How can a small protein grip a surface that is greasy in places and highly charged in others? This site on a hemerythrin-like domain-containing protein from Burkholderiales is mostly helical, with valines, leucines and prolines alongside glutamates and arginines. Covering nonpolar side chains is generally favorable, but taking water away from a charge is costly unless a polar partner replaces it.

Target sequence: MEPDSPEADDAVVMLVAQHRRLEELLRRLTGAEAEDRRREALQEAGDELALHLLAEERVFYPAVAGASTEDVLLESLEEHLALKRLVADLLVMDPADTTFGAKAHVLQEQCEHHHEEEEEHLFPKVVLLLPQAHRLDLGREMLREQGRLRRDGAPREALRGQTDAAEPLRAD

Starting design, a 67-residue minibinder: VSKEEIDKAFDKFMEEQHDFWLKNRKELKELEKKGYSPDSPEYLGRWGAIYKVLHRRKEKFKKKYGL

All structures and binding effects here are computed, and none has been tested experimentally. Each step makes a mutation in the parent, the best binder so far, and is judged against it.

Before L22F goes on the order sheet, is it expected to hurt binding?

Prediction: Yes, binding suffers. In the binder's first helix, L22 rests against target E120. With phenylalanine there, the binder cannot be placed reliably, perhaps because the ring is too bulky. The parent keeps leucine.

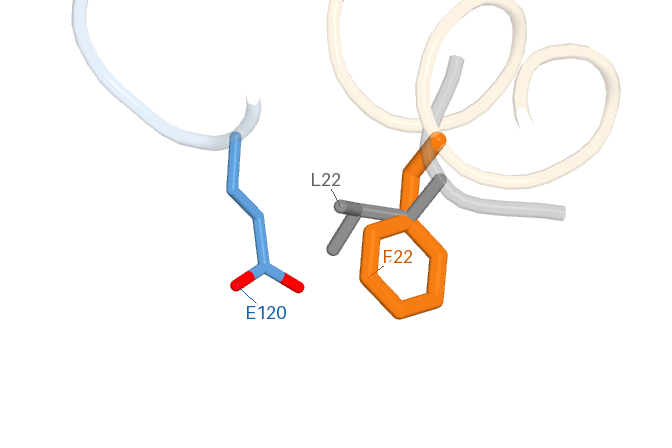
L22F beside target E120, with the old side chain gray, the new one orange and target residues blue. Only one of the repeated predictions is pictured each time, with dashes for its possible hydrogen bonds; a bond that most other predictions lack is treated as absent in the text.

Is modeled binding impaired by L44I?

Prediction: Yes, it is impaired. L44, in the binder's second helix, nestles against target P6, A8 and V13. Isoleucine is similarly greasy but branches nearer the backbone, and it leaves the binding arrangement uncertain, which suggests that shape matters here. The parent stands.

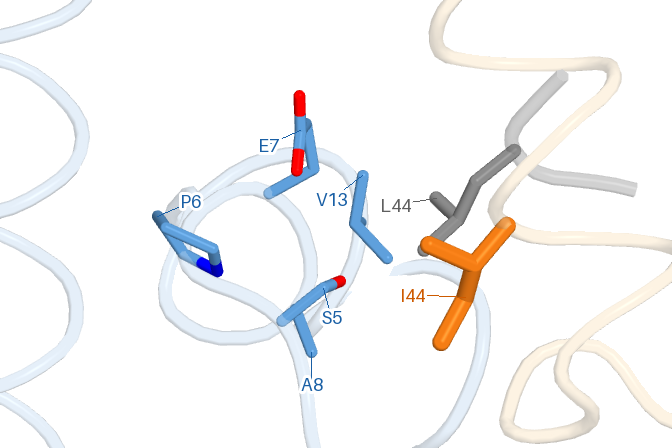
L44I with target S5, P6, E7, A8 and V13.

How does W21Y alter the way the binder recognizes the target?

Prediction: Recognition improves. In the first helix, binder W21 lies against target P124 and hydrogen-bonds to the backbone of E119. Tyrosine keeps only the P124 contact. Elsewhere, binder H18 loses its hydrogen bond to target H121, while binder H18, L54 and H55 gain contacts with target P124, L128 and P3, respectively. The smaller ring may let the surfaces settle together. W21Y is carried forward.

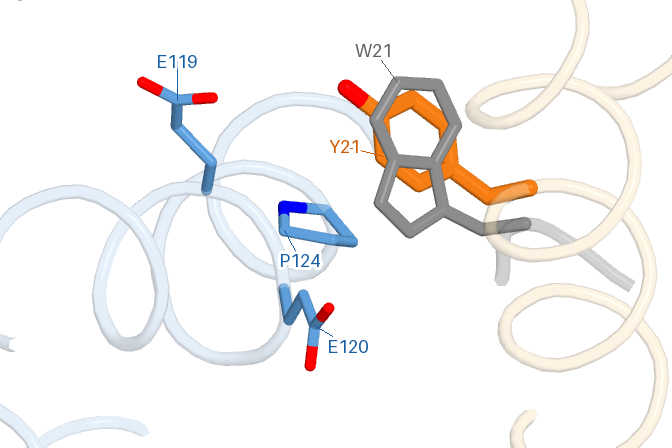
W21Y with target E119, E120 and P124.

Which label fits L44K: beneficial, detrimental or neutral?

Prediction: Strongly detrimental. Binder L44 touches target P6 and V13 in this parent, and lysine yields no dependable model of the complex. Burying a charge against these nonpolar residues is probably expensive. Leucine stays.

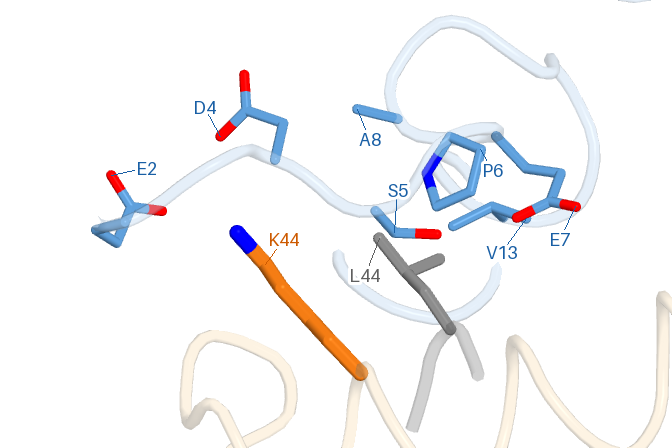
L44K with target residues including P6, E7, A8 and V13.

Before ordering W47I, should we expect it to hurt binding?

Prediction: Yes, badly. From the second helix, binder W47 spreads across target P6, V12, V13 and V16. The isoleucine variant has no clear placement, plausibly because so small a side chain cannot cover the same patch. The mutation is dropped.

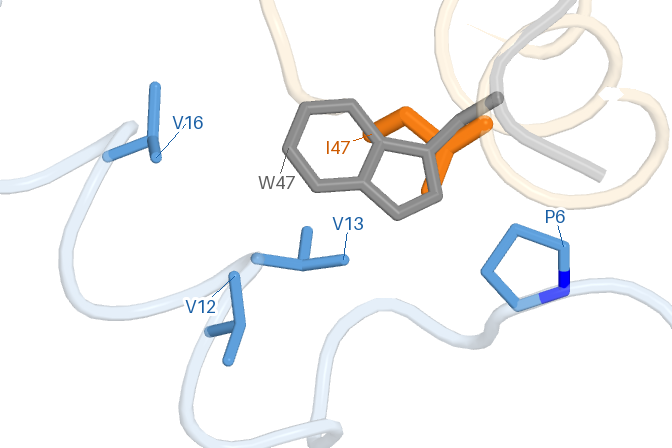
W47I, laid onto the parent's pose, with target P6, V12, V13 and V16.

Does K29W impair computed binding?

Prediction: Yes, severely. Binder K29, in the first helix, sits near target R20, so tryptophan removes a pairing of like charges. Yet the binder no longer docks convincingly. The old contact does not explain this, although the large ring may be hard to accommodate. The parent keeps lysine.

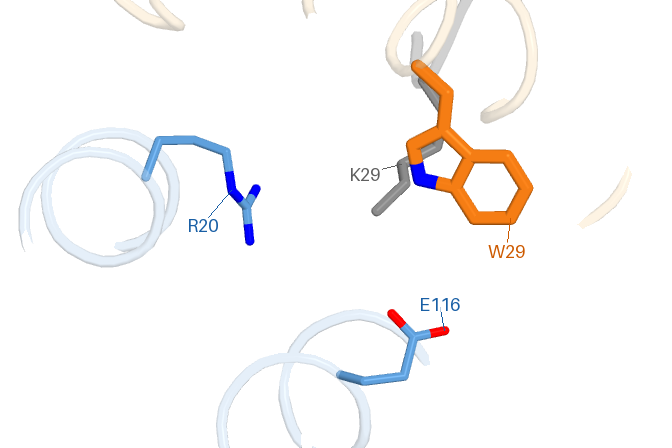
K29W with target R20 and E116.

What does L22Y do to recognition of the target?

Prediction: Recognition worsens sharply. Binder L22 leans on target E120, whereas tyrosine leaves the complex poorly defined. Together with L22F, this suggests that an aromatic ring fits badly here, with or without a hydroxyl. The parent is unchanged.

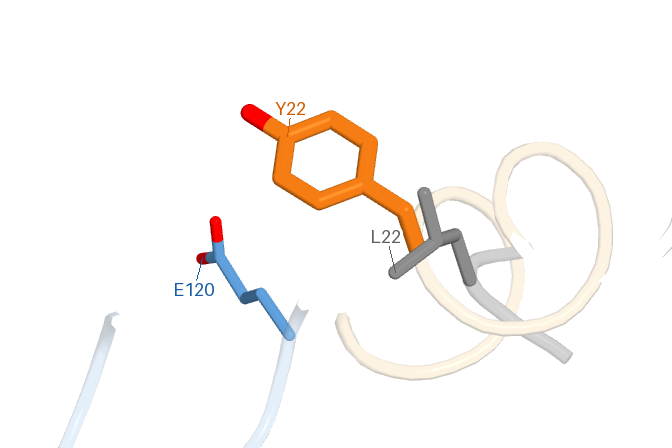
L22Y beside target E120.

Is Y51S beneficial, detrimental or neutral?

Prediction: Strongly beneficial. In the second helix, binder Y51 contacts target P6 and V127. Serine instead hydrogen-bonds to target R135, and the binder shifts. Binder Y21, R25 and L44 gain packing against target V127, E119 and A8, respectively, while binder L44 and W47 leave target P6 and binder H55 leaves target P3. Removing the ring may allow a better seating, so the new hydrogen bond need not be the whole reason. Y51S is kept, making the parent W21Y+Y51S.

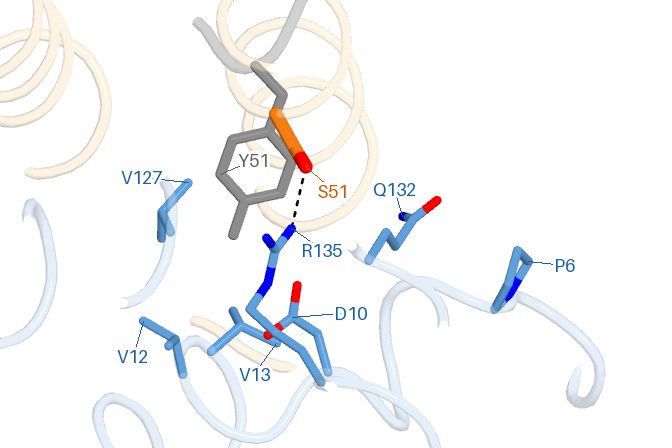
Y51S with target residues including P6, V127 and R135.

Before D11E joins an order, is it expected to harm binding?

Prediction: No, it is essentially neutral. Neither aspartate nor glutamate at this first-helix position makes a lasting contact with the target in this step, and the charge is conserved. The parent retains aspartate.

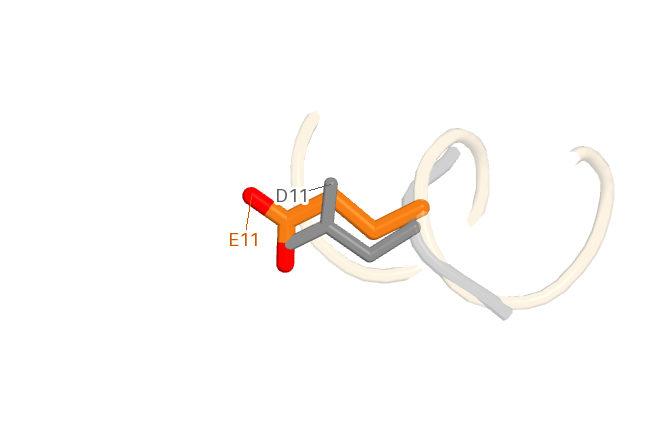
D11E, with no target residue close enough to be drawn.

Is modeled binding weakened by L22V?

Prediction: Yes, it is weakened. Valine gives up leucine's contact with target E120. Binder H18 also loses its hydrogen bond to that residue's backbone and its contact with target P124, and a new salt bridge from binder K29 to target E120 does not appear to compensate. Valine seems too short where the aromatics seemed too bulky. Leucine remains.

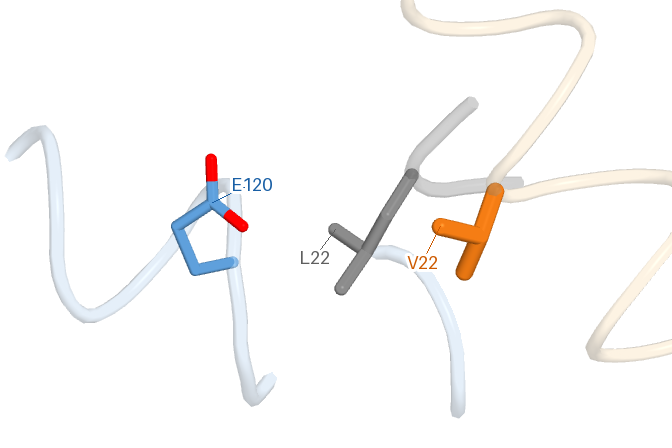
L22V beside target E120.

How does R25Y change recognition of the target?

Prediction: Recognition is about the same. In the first helix, binder R25 forms salt bridges with target E119 and E120 but lies near the positive charge of target R20. Tyrosine preserves the packing against E119 and hydrogen-bonds to both E119 and R20. These bonds and the relief of repulsion may offset the lost salt bridges. The parent keeps arginine.

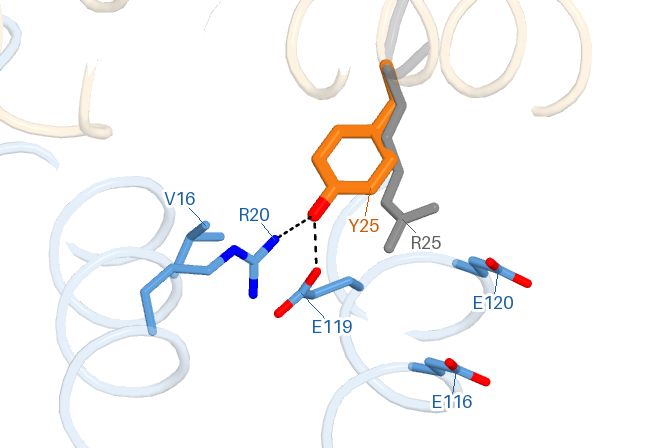
R25Y with target V16, R20, E116, E119 and E120.

Would you call P38D beneficial, detrimental or neutral?

Prediction: Highly detrimental. P38, in the binder's loop, fits against target V16, A17 and R20. With aspartate, no trustworthy arrangement emerges. Although an acid could pair with arginine, proline's nonpolar ring and its restraint on the loop probably matter more. Proline stays.

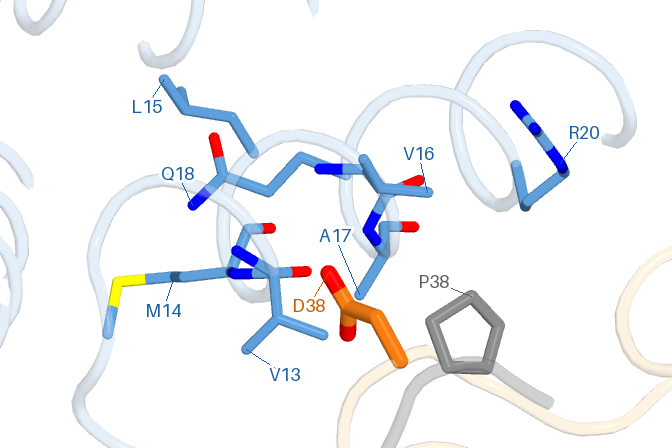
P38D, laid onto the parent's pose, with target residues including V16, A17 and R20.

Before R25E is ordered, should we expect binding to suffer?

Prediction: Yes, greatly. The salt bridges from binder R25 to target E119 and E120 vanish, and glutamate only grazes E119. Binder K29 picks up a salt bridge to target E119, but binder H18 and L22 lose their hold on target E120, and binder E32 stops packing against target R20. Since uncharged tyrosine is tolerated, repulsion between acids is a likelier cause than the missing positive charge. The parent stands.

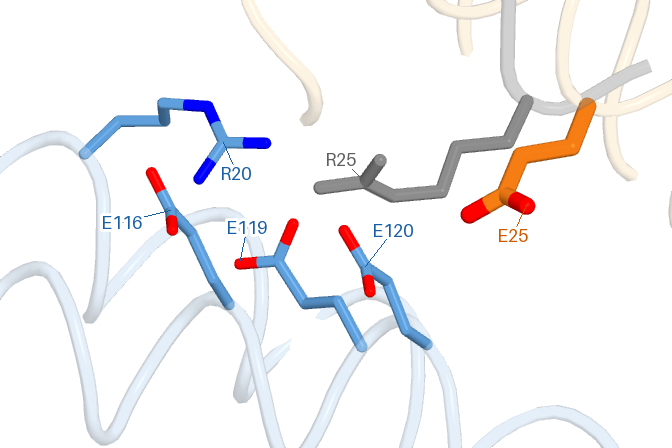
R25E with target R20, E116, E119 and E120.

Is computed binding impaired by L44S?

Prediction: Yes, heavily. Binder L44 now contacts target E7, A8 and V13. Serine still touches E7 and A8 and adds a hydrogen bond to target S5, but misses V13. Binder M14, Y21 and W47 also lose contact with target L129, V127 and E7, respectively. The hydrogen bond seems a poor trade for nonpolar packing, and the mutation is dropped.

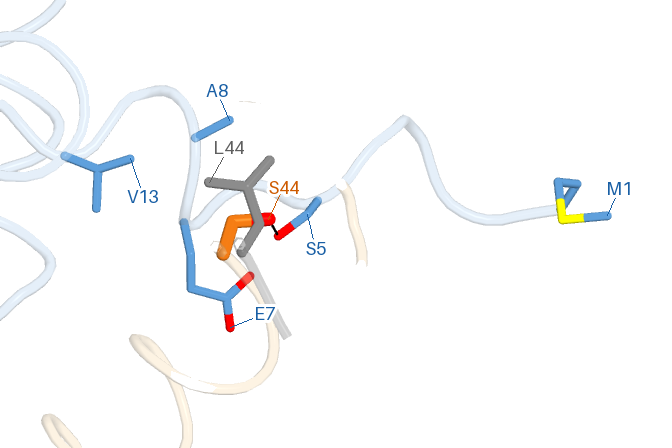
L44S with target M1, S5, E7, A8 and V13.

How does L44N affect recognition of the target?

Prediction: Recognition becomes much worse. Asparagine is close to leucine in size, yet it keeps only the contact with target E7 and loses A8 and V13. Its polar amide probably suits those nonpolar side chains poorly. The parent keeps L44.

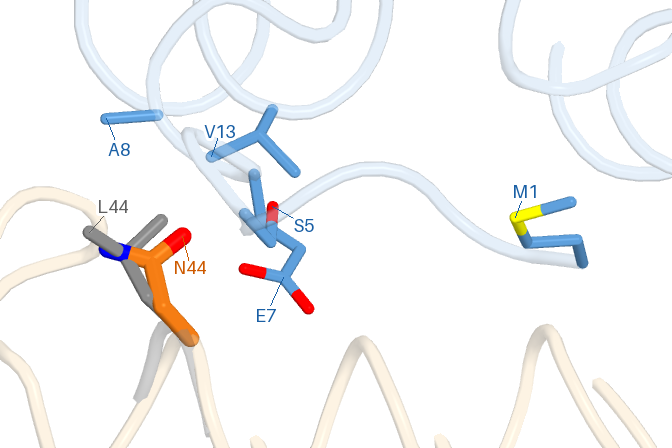
L44N with target M1, S5, E7, A8 and V13.

Which describes E32V: beneficial, detrimental or neutral?

Prediction: Detrimental, by a wide margin. Binder E32, in the first helix, lies along target R20 and forms a salt bridge with it. Valine still touches R20 but cannot pair with its charge, which likely explains much of the loss. Binder S51 also loses its hydrogen bond to target R135, while binder K29 gains a salt bridge to target E116. Glutamate stays.

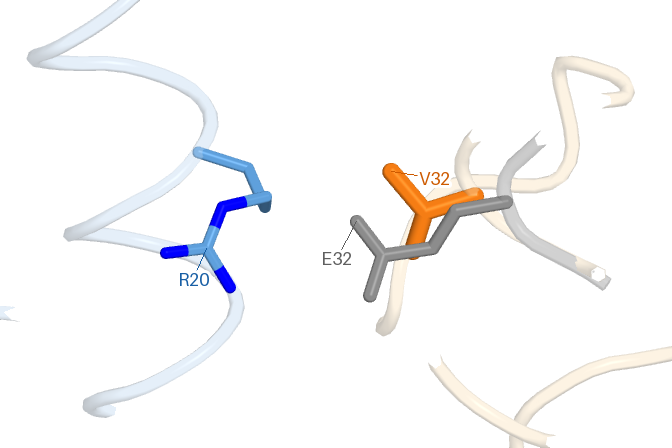
E32V beside target R20.

Before D19P goes on the order sheet, is it expected to hurt binding?

Prediction: No, it helps. Neither residue at this first-helix position touches the target consistently. Elsewhere, binder F10 gains contacts with target L128 and L129 and binder M14 with target K125, while binder Y21 loses target V127. Proline often bends a helix and might bring the preceding turns toward the target, but the contacts do not establish this. D19P is carried forward.

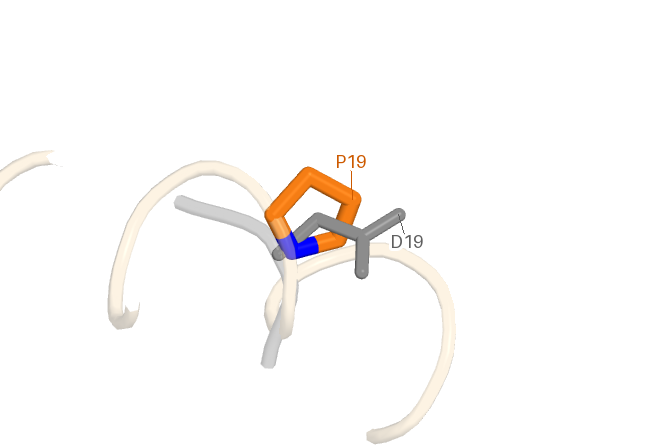
D19P, with no target residue close enough to be drawn.

The best design overall is D19P+W21Y+Y51S. It is predicted to bind far better than the start, with a confidently modeled interface.

Final sequence: VSKEEIDKAFDKFMEEQHPFYLKNRKELKELEKKGYSPDSPEYLGRWGAISKVLHRRKEKFKKKYGL

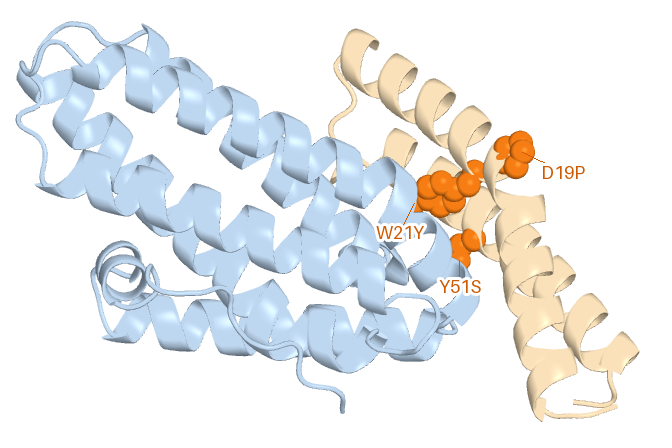
The final complex, with the target pale blue, the binder pale orange and the side chains of D19P+W21Y+Y51S as orange spheres.

The predictions favor a binder that covers both nonpolar regions of this site. Along target A8, V12, V13, V16 and A17, they favor leucine at binder position 44, a broad tryptophan ring at 47 and proline at 38. Around target P124, V127, L128 and L129, binder F10, F13, M14, Q17, H18, Y21 and L54 supply packing, while binder H18 and K58 hydrogen-bond to the target backbone. Of that group only position 21 is varied, with tyrosine preferred to tryptophan.

For the charged residues, the predictions favor glutamate at binder position 32 opposite target R20, arginine or tyrosine at 25 beside target E119, and leucine at 22 against target E120. They also favor a small serine at binder position 51, near target R135, and proline at 19, whose benefit appears indirect.

On the binder, they argue against polar or beta-branched replacements at 44, aromatics or valine at 22, acids at 25 or 38, tryptophan at 29, valine at 32 and isoleucine at 47.